# Antibody mutants against a bacterial IraD/Gp25-like protein

The target is a bacterial IraD/Gp25-like domain-containing protein. Its modelled binding site spans helices, strands and loops, including the C-terminal tail, and mixes hydrophobic with charged side chains.

Target sequence: MVAEDESIRQAILLLISTVPGERVMRPSYGCLLHRLIFSPNDDTTAGLAIHYVRQALERWEPRIDILKIDAGRNETDPGRLDVSLAYRVRATLRTDELIIPVRLTDEVPA

Starting antibody Fv: VH: QVQLQESGPGLVKPSQTLSLTCSFSGFSLSTPFLIVGWIRQPSGKGLEWLAHISWRGKERYNPSLKSRLTISKDTSKNQVSLKITSVTAADTAVYFCARRVIFIQTFDSWGQGTLVTVSS VL: DIQMTQSTSSLSASVGDRVTITCRASQSIESLLNWYQQKPGKAVKLLIYWAYLLHSGVPSRFSGSGSGTDYTLTISSLQQEDFATYFCQQTHRAPFTFGQGTKLEIK

Predicted starting complex, target first:
């Protein structure tokens, strides 16, 4: 419930969901996860997802320490890659975790 | 600036085919990871997803209407069309087209809708 | 199909009130939930995706929360422009399904 922690959470999710070039005033802002669309949903793609999320956070979100980033194929949706992020807010020392559901295909299971 | 606009016949007789066109600007279906879909709202009722078509031309349909729907696109004209065959009074609704962003799974831009009435 | 239920079809409130709107899914949707605002004669607006992330340009008085099957949209201090109908939608499984809507009316 700390307003700074919630603002940081929103900023992380915005960063990860933004494709570079979408922001006219900041064309390099964003995350390269979009490069993975239509890649095989395998360990190599998961490793690249971790790399791109770390790269974006290190460049654009200085208010956190990254504790862990992991990624893997969703157990019931083969087109979904789940990126988990654990981080600590530097100013408050509180930790938080996020699951970012990345869609790699244009299909959604029934 | 992303904009979508629906056009349709206004009035259709039962058993006929309803044809709708979505014209859009500010994006193209040649751009990867964008999808255009159709959602309808019968008077006084909730929203019902009908179909969508992706930049790759992949079509998906609501199973409850599967045999009556055809979606298509004309990428060069920035248009997506929907046909509904064998219409009845139950197909009377406001029809919306909307852009879906695959990466975040949202309908982030909608048209204003067009009313279609099925009446003899 | 996943059923989305908004148990309240209509709410009355005054400018400045804190308002909550609820949405329940018939099975877990893993926070793959959107909130939309619909006003007569206007295009539907996306407010929130991934259950709690504000779409670009949405005022900070809007917030989303919830997980699993139970989700809420909160307006912390209601403004005159917020009187509208609000829909939730899941994108966890096809077909994409919507709640029936909650109309927010001025008291």
């Amino acid at each position: 419930m700390v307003a700074e922690d919630e603002s940081i959470r929103q900023a992380i999710l915005l960063l990860i969901s933004t494709v570079p070039g979408e922001r006219v005033m900041r064309p390099s802002y964003g995350c390269l996860l979009h490069r993975l669309i239509f890649s095989p949903n395998d360990d190599t793609t998961a490793g690249l997802a971790i790399h791109y999320v770390r790269q974006a956070l290190e460049r654009w979100e200085p208010r956190i320490d990254i504790l862990k980033i992991d990624a893997g194929r969703n157990e019931t949706d083969p087109g979904r890659l789940d990126v988990s992020l654990a981080y600590r807010v530097r100013a408050t020392l509180r930790t938080d975790e996020l699951i970012i559901p990345v869609r790699l295909t244009d299909e959604v299971p029934a | 600036q992303v904009q979508l606009q629906e056009s349709g016949p206004g009035l259709v007789k039962p058993s006929q085919t309803l044809s709708l066109t979505c014209s859009f600007s500010g994006f193209s279906l040649s751009t990867p990871f964008l999808i255009v879909g159709w959602i309808r709202q019968p008077s006084g009722k909730g929203l019902e997803w009908l179909a969508h078509i992706s930049w790759r031309g992949k079509e998906r349909y609501n199973p409850s209407l599967k045999s009556r729907l055809t979606i298509s696109k004309d990428t060069s004209k920035n248009q997506v069309s929907l046909k509904i065959t064998s219409v009845t009074a139950a197909d009377t609704a406001v029809y919306f087209c909307a852009r879906r962003v695959i990466f975040i799974q949202t309908f982030d831009s909608w048209g204003q809708g067009t009313l279609v009435t099925v009446s003899s | 199909d996943i059923q989305m239920t908004q148990s309240t079809s209509s709410l009355s409130a005054s400018v400045g009130d804190r308002v909550t709107i609820t949405c329940r899914a018939s099975q877990s949707i893993e926070s793959l939930l959107n909130w939309y605002q619909q006003k007569p004669g206007k295009a539907v607006k996306l407010l929130i995706y991934w259950a709690y992330l504000l779409h670009s340009g949405v005022p900070s008085r809007f917030s989303g929360s919830g997980s699993g099957t139970d989700y809420t949209l909160t307006i912390s201090s209601l403004q005159q422009e917020d009187f509208a109908t609000y829909f939730c939608q899941q994108t966890h499984r096809a077909p994409f399904t919507f709640g029936q809507g909650t109309k927010l009316e001025i008291k």

Antibody residues are labelled heavy or light and numbered sequentially along each chain; all others belong to the target. Every structure and every effect on binding described here is computed rather than measured. Each mutant is built on and compared with the baseline, the best design up to that point.

## 1. Light positions 50, 91 and 93

Light Trp50→Tyr, Thr91→Val and Arg93→Tyr together give a large predicted loss. In the baseline, the tryptophan lies against target Leu13, Ser17, Ile100 and Pro101, the threonine grazes Val108, and the arginine reaches Thr76, Pro109 and Ala110. The mutant cannot be placed reliably, so its contacts are unknown.

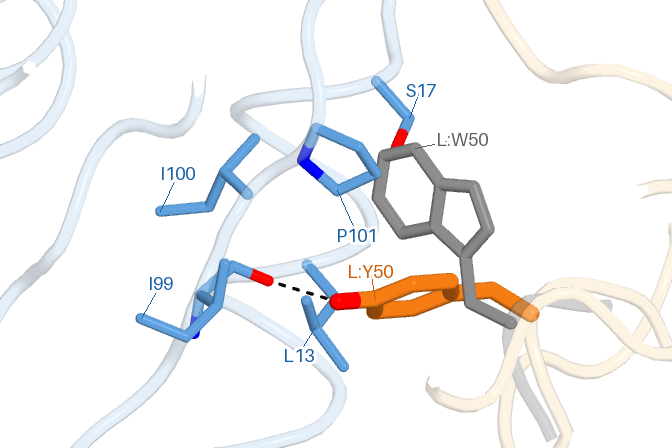
Light Trp50→Tyr near target Leu13, Ser17 and Pro101, with the old side chain gray, the new one orange and target residues blue. Here and below, any dashes link polar atoms that lie close in one sampled model; the text goes by what most predictions agree on, which may be fewer bonds.

## 2. Light positions 93, 94 and 96

For light Arg93→Ser, Ala94→Thr and Phe96→Ile, the predicted effect is strongly negative. The original CDR-L3 residues hold the target's tail, with a backbone hydrogen bond from the alanine to Pro109 and the phenylalanine against Val108. No dependable structure shows which contacts survive.

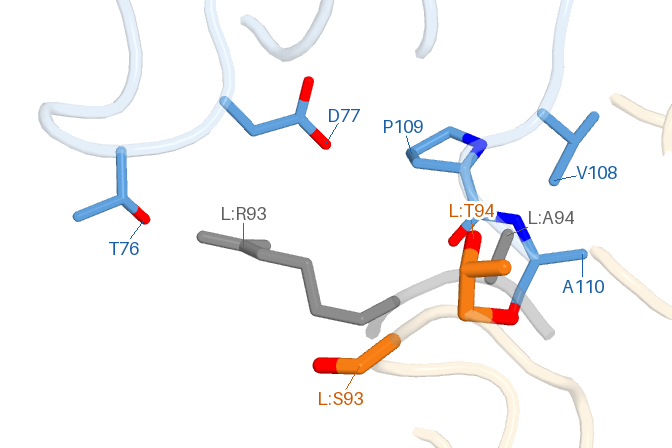
Light Ala94→Thr and Arg93→Ser near target Thr76, Pro109 and Ala110.

## 3. Light position 30

Light Glu30→Leu causes a large predicted loss. The CDR-L1 glutamate forms a salt bridge with target Arg80, although it also sits near the like-charged Asp82. Leucine cannot pair with a charge, which may explain the result, but the mutant's placement is uncertain.

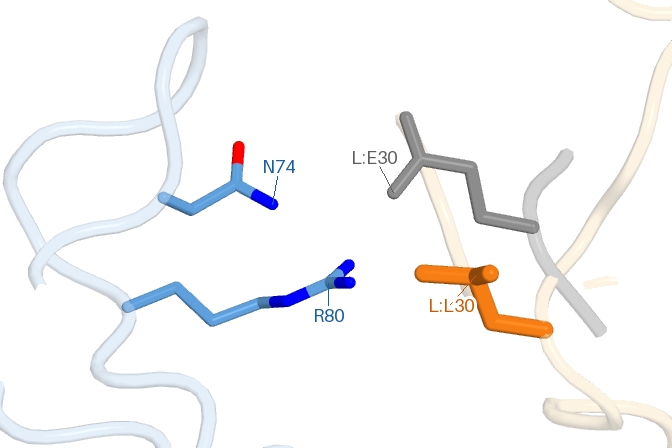
Light Glu30→Leu beside target Asn74 and Arg80.

## 4. Light position 93

A large predicted loss follows light Arg93→Tyr alone. The arginine hydrogen-bonds to target Thr76 and rests on Pro109 and Ala110. A rigid aromatic ring may fit poorly here, though no trustworthy model of the complex is available to support this.

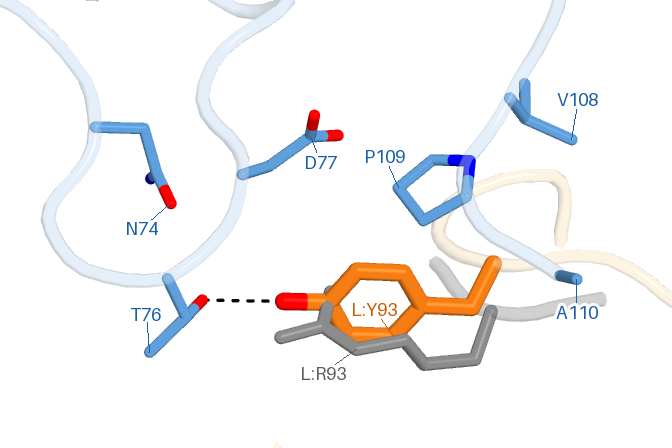
Light Arg93→Tyr with target Thr76, Pro109 and Ala110.

## 5. Heavy position 60

Heavy Arg60→Gln gives a predicted gain and enters the baseline. Both side chains hydrogen-bond from CDR-H2 to the backbone of target Val108. The smaller amide is enough to make that bond, but the unchanged contact does not explain the improvement.

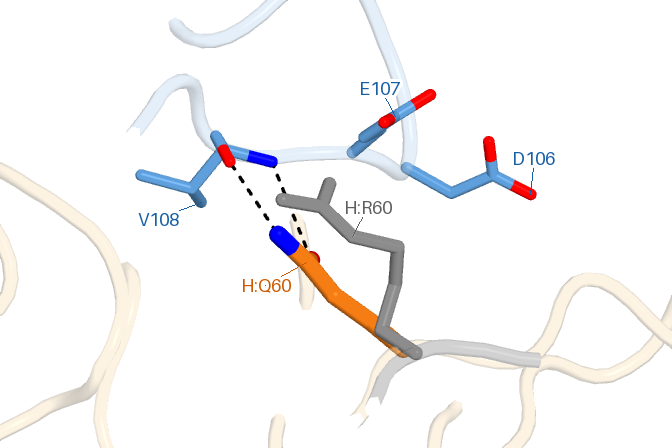
Heavy Arg60→Gln beside target Asp106, Glu107 and Val108.

## 6. Heavy position 60

The predicted effect of heavy Gln60→Phe is negative. The ring lies along target Asp106, Glu107 and Val108 but cannot make glutamine's hydrogen bond to the Val108 backbone. This acidic stretch appears to prefer a polar partner, and glutamine stays.

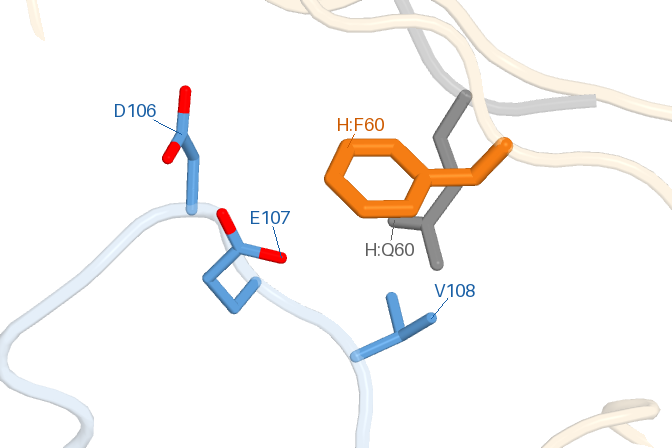
Heavy Gln60→Phe beside target Asp106, Glu107 and Val108.

## 7. Heavy positions 54, 103 and 105

Combining heavy Ser54→Tyr, Phe103→His and Gln105→Trp produces a large predicted loss. Tyrosine bonds to the backbone of target Asp106, replacing serine's hydrogen bond to that residue. In CDR-H3, histidine meets Val19 and His34 instead of phenylalanine's Ser17, Leu33 and Val102, while tryptophan trades a hydrogen bond with Arg103 for one with the Pro101 backbone. Their individual effects cannot be separated.

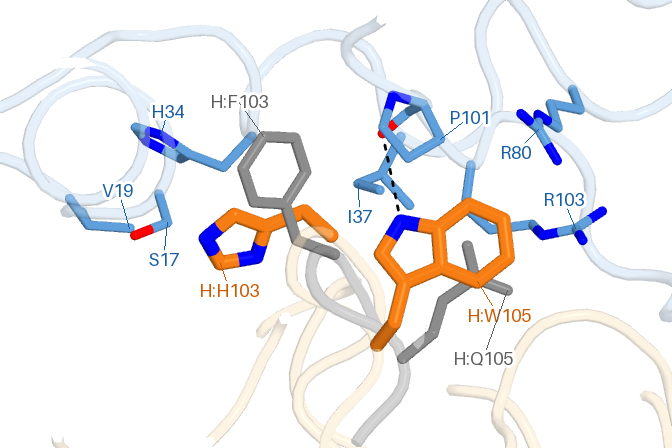
Heavy Phe103→His and Gln105→Trp among target Val19, His34, Pro101 and Arg103.

## 8. Light position 96

With light Phe96→Ala, the predicted effect is strongly negative. Phenylalanine covers target Val108, and a methyl group is probably too short to replace that hydrophobic contact. The mutant's own binding geometry is unresolved.

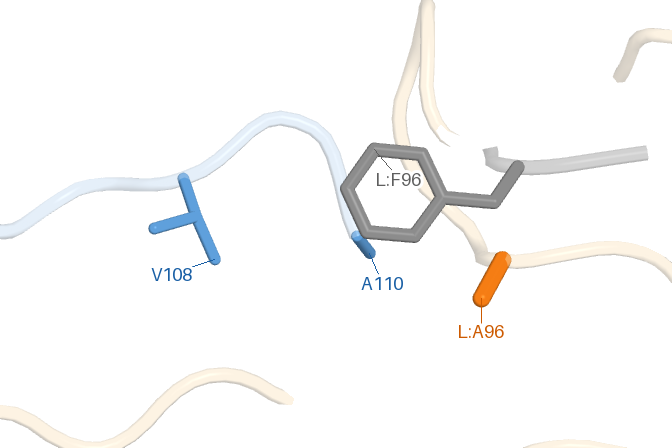
Light Phe96→Ala near target Val108 and Ala110.

## 9. Light position 53

Light Leu53→Val yields a predicted gain and is carried forward. This CDR-L2 residue keeps its contacts with target Leu13 and Leu14 but leaves Gln10. Elsewhere, heavy Phe33 moves from target Phe38 to Val19 and His34, and heavy Pro32 takes up Phe38. A shorter side chain may let the antibody settle differently against the helix.

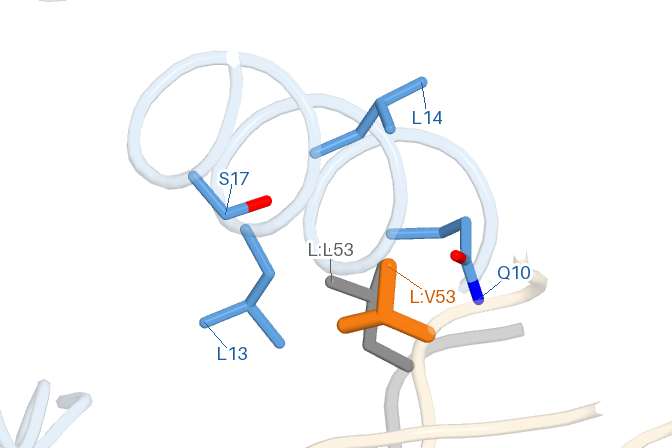
Light Leu53→Val against target Gln10, Leu13 and Leu14.

## 10. Light position 53

Light Val53→Pro is predicted to be neutral. Proline still touches target Leu13 but loses Leu14, while light His92 gains a hydrogen bond to target Arg80. Either compact nonpolar residue seems acceptable, and the baseline keeps valine.

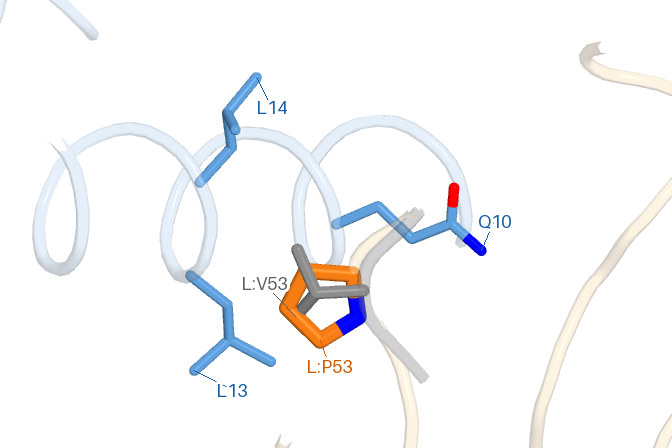
Light Val53→Pro against target Gln10, Leu13 and Leu14.

## 11. Heavy position 60

Heavy Gln60→Lys leaves predicted binding essentially unchanged and is not retained. A salt bridge with target Glu107 replaces the hydrogen bond to the Val108 backbone, apparently an even exchange. Since lysine is tolerated, positive charge alone is unlikely to explain arginine's poorer showing.

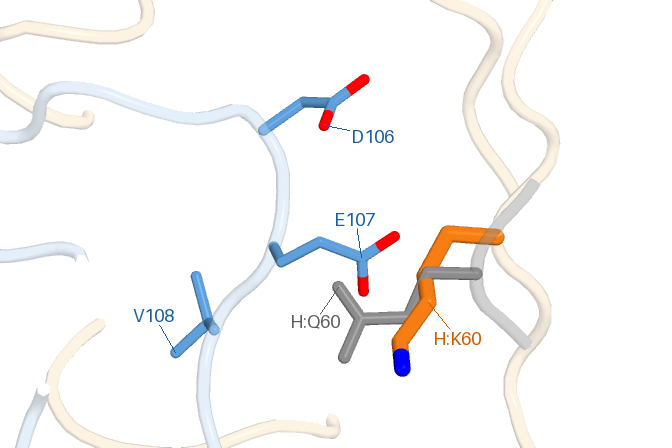
Heavy Gln60→Lys beside target Asp106, Glu107 and Val108.

## 12. Light position 94

Light Ala94→Arg has a neutral predicted effect, so alanine remains. The backbone hydrogen bond to target Pro109 persists, and arginine adds a bond to the Val108 backbone and contact with Ala110. Heavy His52 loses its bond to the target Asp106 backbone, which may offset these additions.

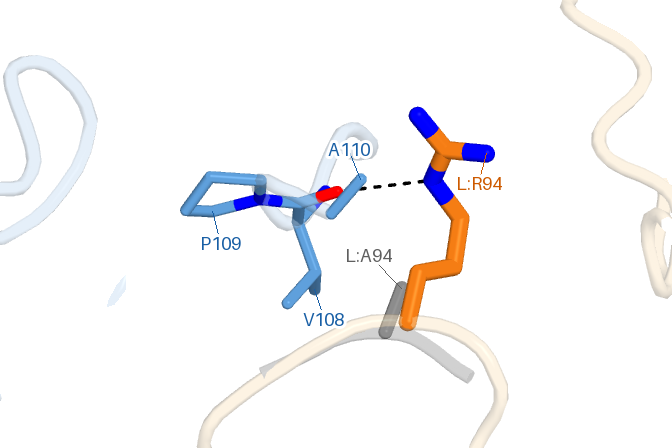
Light Ala94→Arg along target Val108, Pro109 and Ala110.

## 13. Heavy positions 33 and 100, light position 32

Heavy Phe33→Gly and Arg100→Leu with light Leu32→Asp give a predicted loss. Glycine gives up target Val19 and His34, the new leucine removes a positive charge near Arg103, and aspartate swaps contact with Pro101 for a salt bridge to Arg80. Lost packing may outweigh the better charge matching.

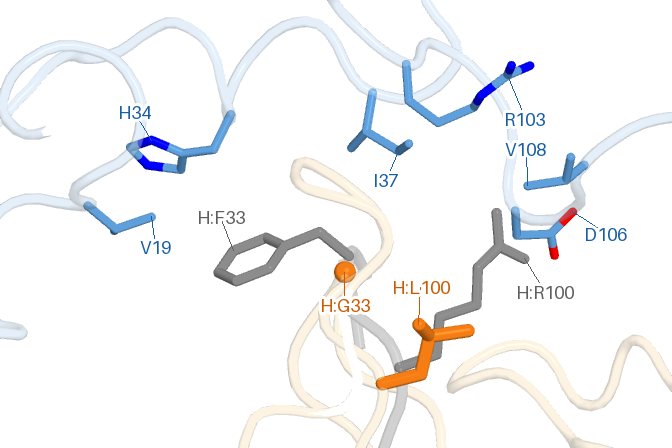
Heavy Phe33→Gly and Arg100→Leu with target Val19, His34 and Arg103.

## 14. Light position 30

For light Glu30→Arg, the predicted effect is negative. The salt bridge with target Arg80 gives way to two neighbouring positive charges. Together with the leucine mutant, this suggests a preference for an acid, although the contacts do not explain why leucine's penalty is larger.

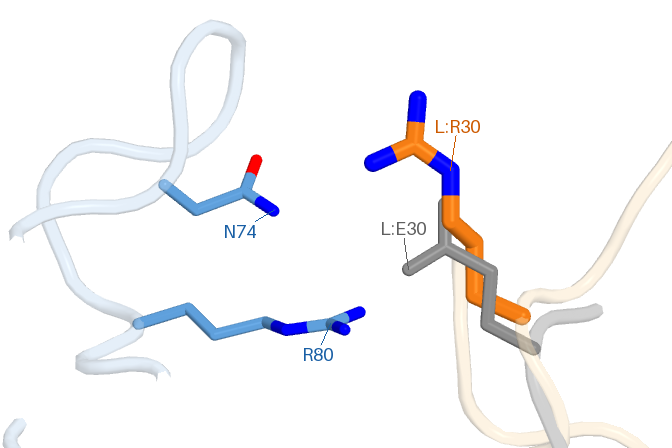
Light Glu30→Arg beside target Asn74 and Arg80.

## 15. Heavy position 105, light positions 50 and 93

Heavy Gln105→Trp with light Trp50→Tyr and Arg93→His brings a large predicted loss. The new tryptophan spreads along the target's tail but lacks glutamine's hydrogen bond to Arg103. Tyrosine bonds to the Ile99 backbone while losing Ser17 and Ile100, and histidine keeps only Ala110 of arginine's partners. Any of these changes could contribute.

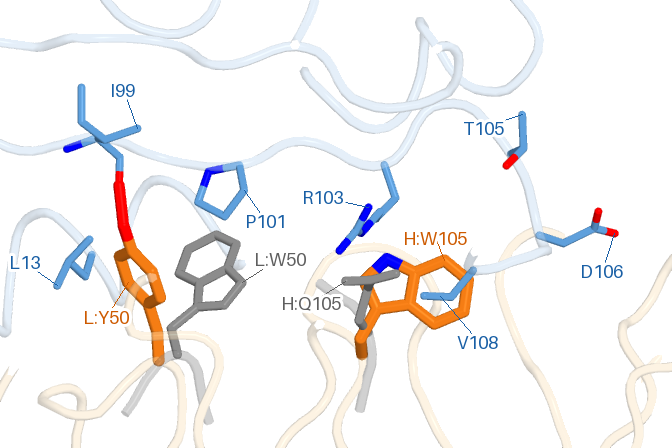
Light Trp50→Tyr and heavy Gln105→Trp with target Leu13, Ile99, Pro101 and Arg103.

## 16. Light position 50

On its own, light Trp50→Ser incurs a large predicted loss. Tryptophan spans target Leu13 and Ser17 on a helix and Ile100 and Pro101 on a strand, whereas serine makes no lasting contact. Bridging these surfaces probably requires a broad side chain.

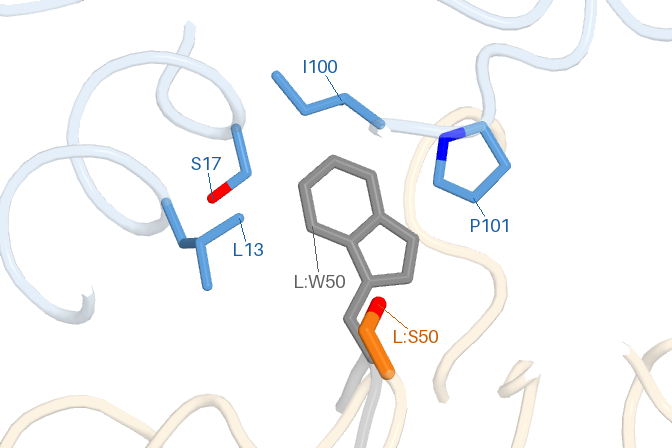
Light Trp50→Ser among target Leu13, Ser17, Ile100 and Pro101.

## 17. Heavy position 102, light positions 91 and 93

Heavy Ile102→Leu with light Thr91→Asp and Arg93→Leu makes little predicted difference, and the baseline stands. Heavy Leu102 keeps target Ile37, Arg103 and Asp106 and adds Thr105, while light Asp91 finds no stable partner. Light Leu93 retains only target Pro109, so arginine is replaceable here, at least in this combination.

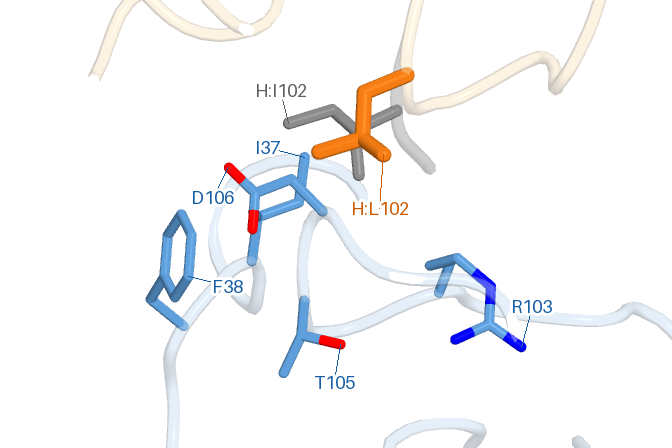
Heavy Ile102→Leu among target Ile37, Arg103, Thr105 and Asp106.

## 18. Heavy position 33, light positions 52 and 53

Heavy Phe33→Glu with light Tyr52→Leu and Val53→Pro has a positive predicted effect, and all three are kept. Glutamate leaves target Val19 and His34 and only brushes Ile37. Leucine lies against Arg9, Gln10 and Leu13, where tyrosine touches Leu13 and makes a backbone hydrogen bond with Gln10. Proline keeps Leu13 and Leu14. Because proline alone is neutral, the gain presumably involves one or both other mutations.

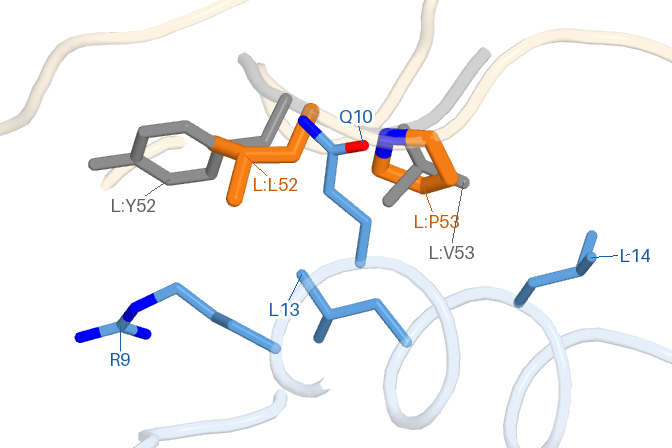
Light Tyr52→Leu and Val53→Pro along target Arg9, Gln10, Leu13 and Leu14.

## The resulting design

The best design carries heavy Phe33→Glu and Arg60→Gln with light Tyr52→Leu and Leu53→Pro. It shows a large predicted gain over the start, and its interface is modelled with confidence.

Final sequence: VH: QVQLQESGPGLVKPSQTLSLTCSFSGFSLSTPELIVGWIRQPSGKGLEWLAHISWRGKEQYNPSLKSRLTISKDTSKNQVSLKITSVTAADTAVYFCARRVIFIQTFDSWGQGTLVTVSS VL: DIQMTQSTSSLSASVGDRVTITCRASQSIESLLNWYQQKPGKAVKLLIYWALPLHSGVPSRFSGSGSGTDYTLTISSLQQEDFATYFCQQTHRAPFTFGQGTKLEIK

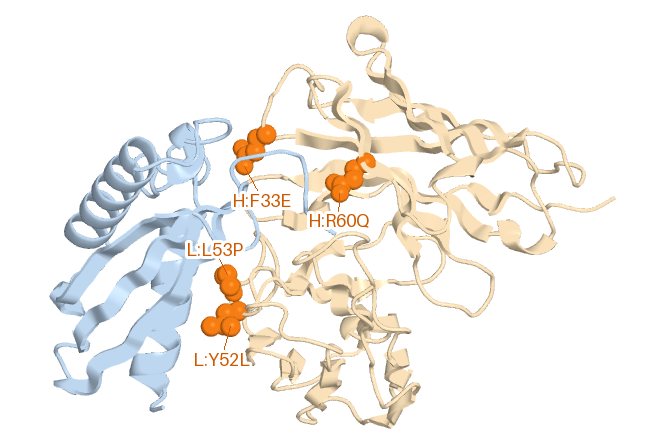
The whole final complex, with the target pale blue, the antibody pale orange and side chains that differ from the start as orange spheres.

## What the target wants from a binder

The predictions favor three light-chain anchors: the broad ring of Trp50 between the target's helix and strand, hydrophobic Phe96 over target Val108, and acidic Glu30 opposite target Arg80. Compact valine or proline suits light position 53, beside the helix leucines. At heavy position 60, glutamine or lysine suits the acidic tail. Heavy Phe103 and Gln105 also seem worth keeping, for hydrophobic packing and a hydrogen bond to target Arg103 respectively, although that evidence comes only from combined mutations.

The predictions disfavor small side chains at light positions 50 and 96, loss of the acid at light 30, tyrosine at light 93, and phenylalanine or arginine at heavy 60. Added contacts alone do not ensure a predicted gain, particularly when they displace an existing hydrogen bond.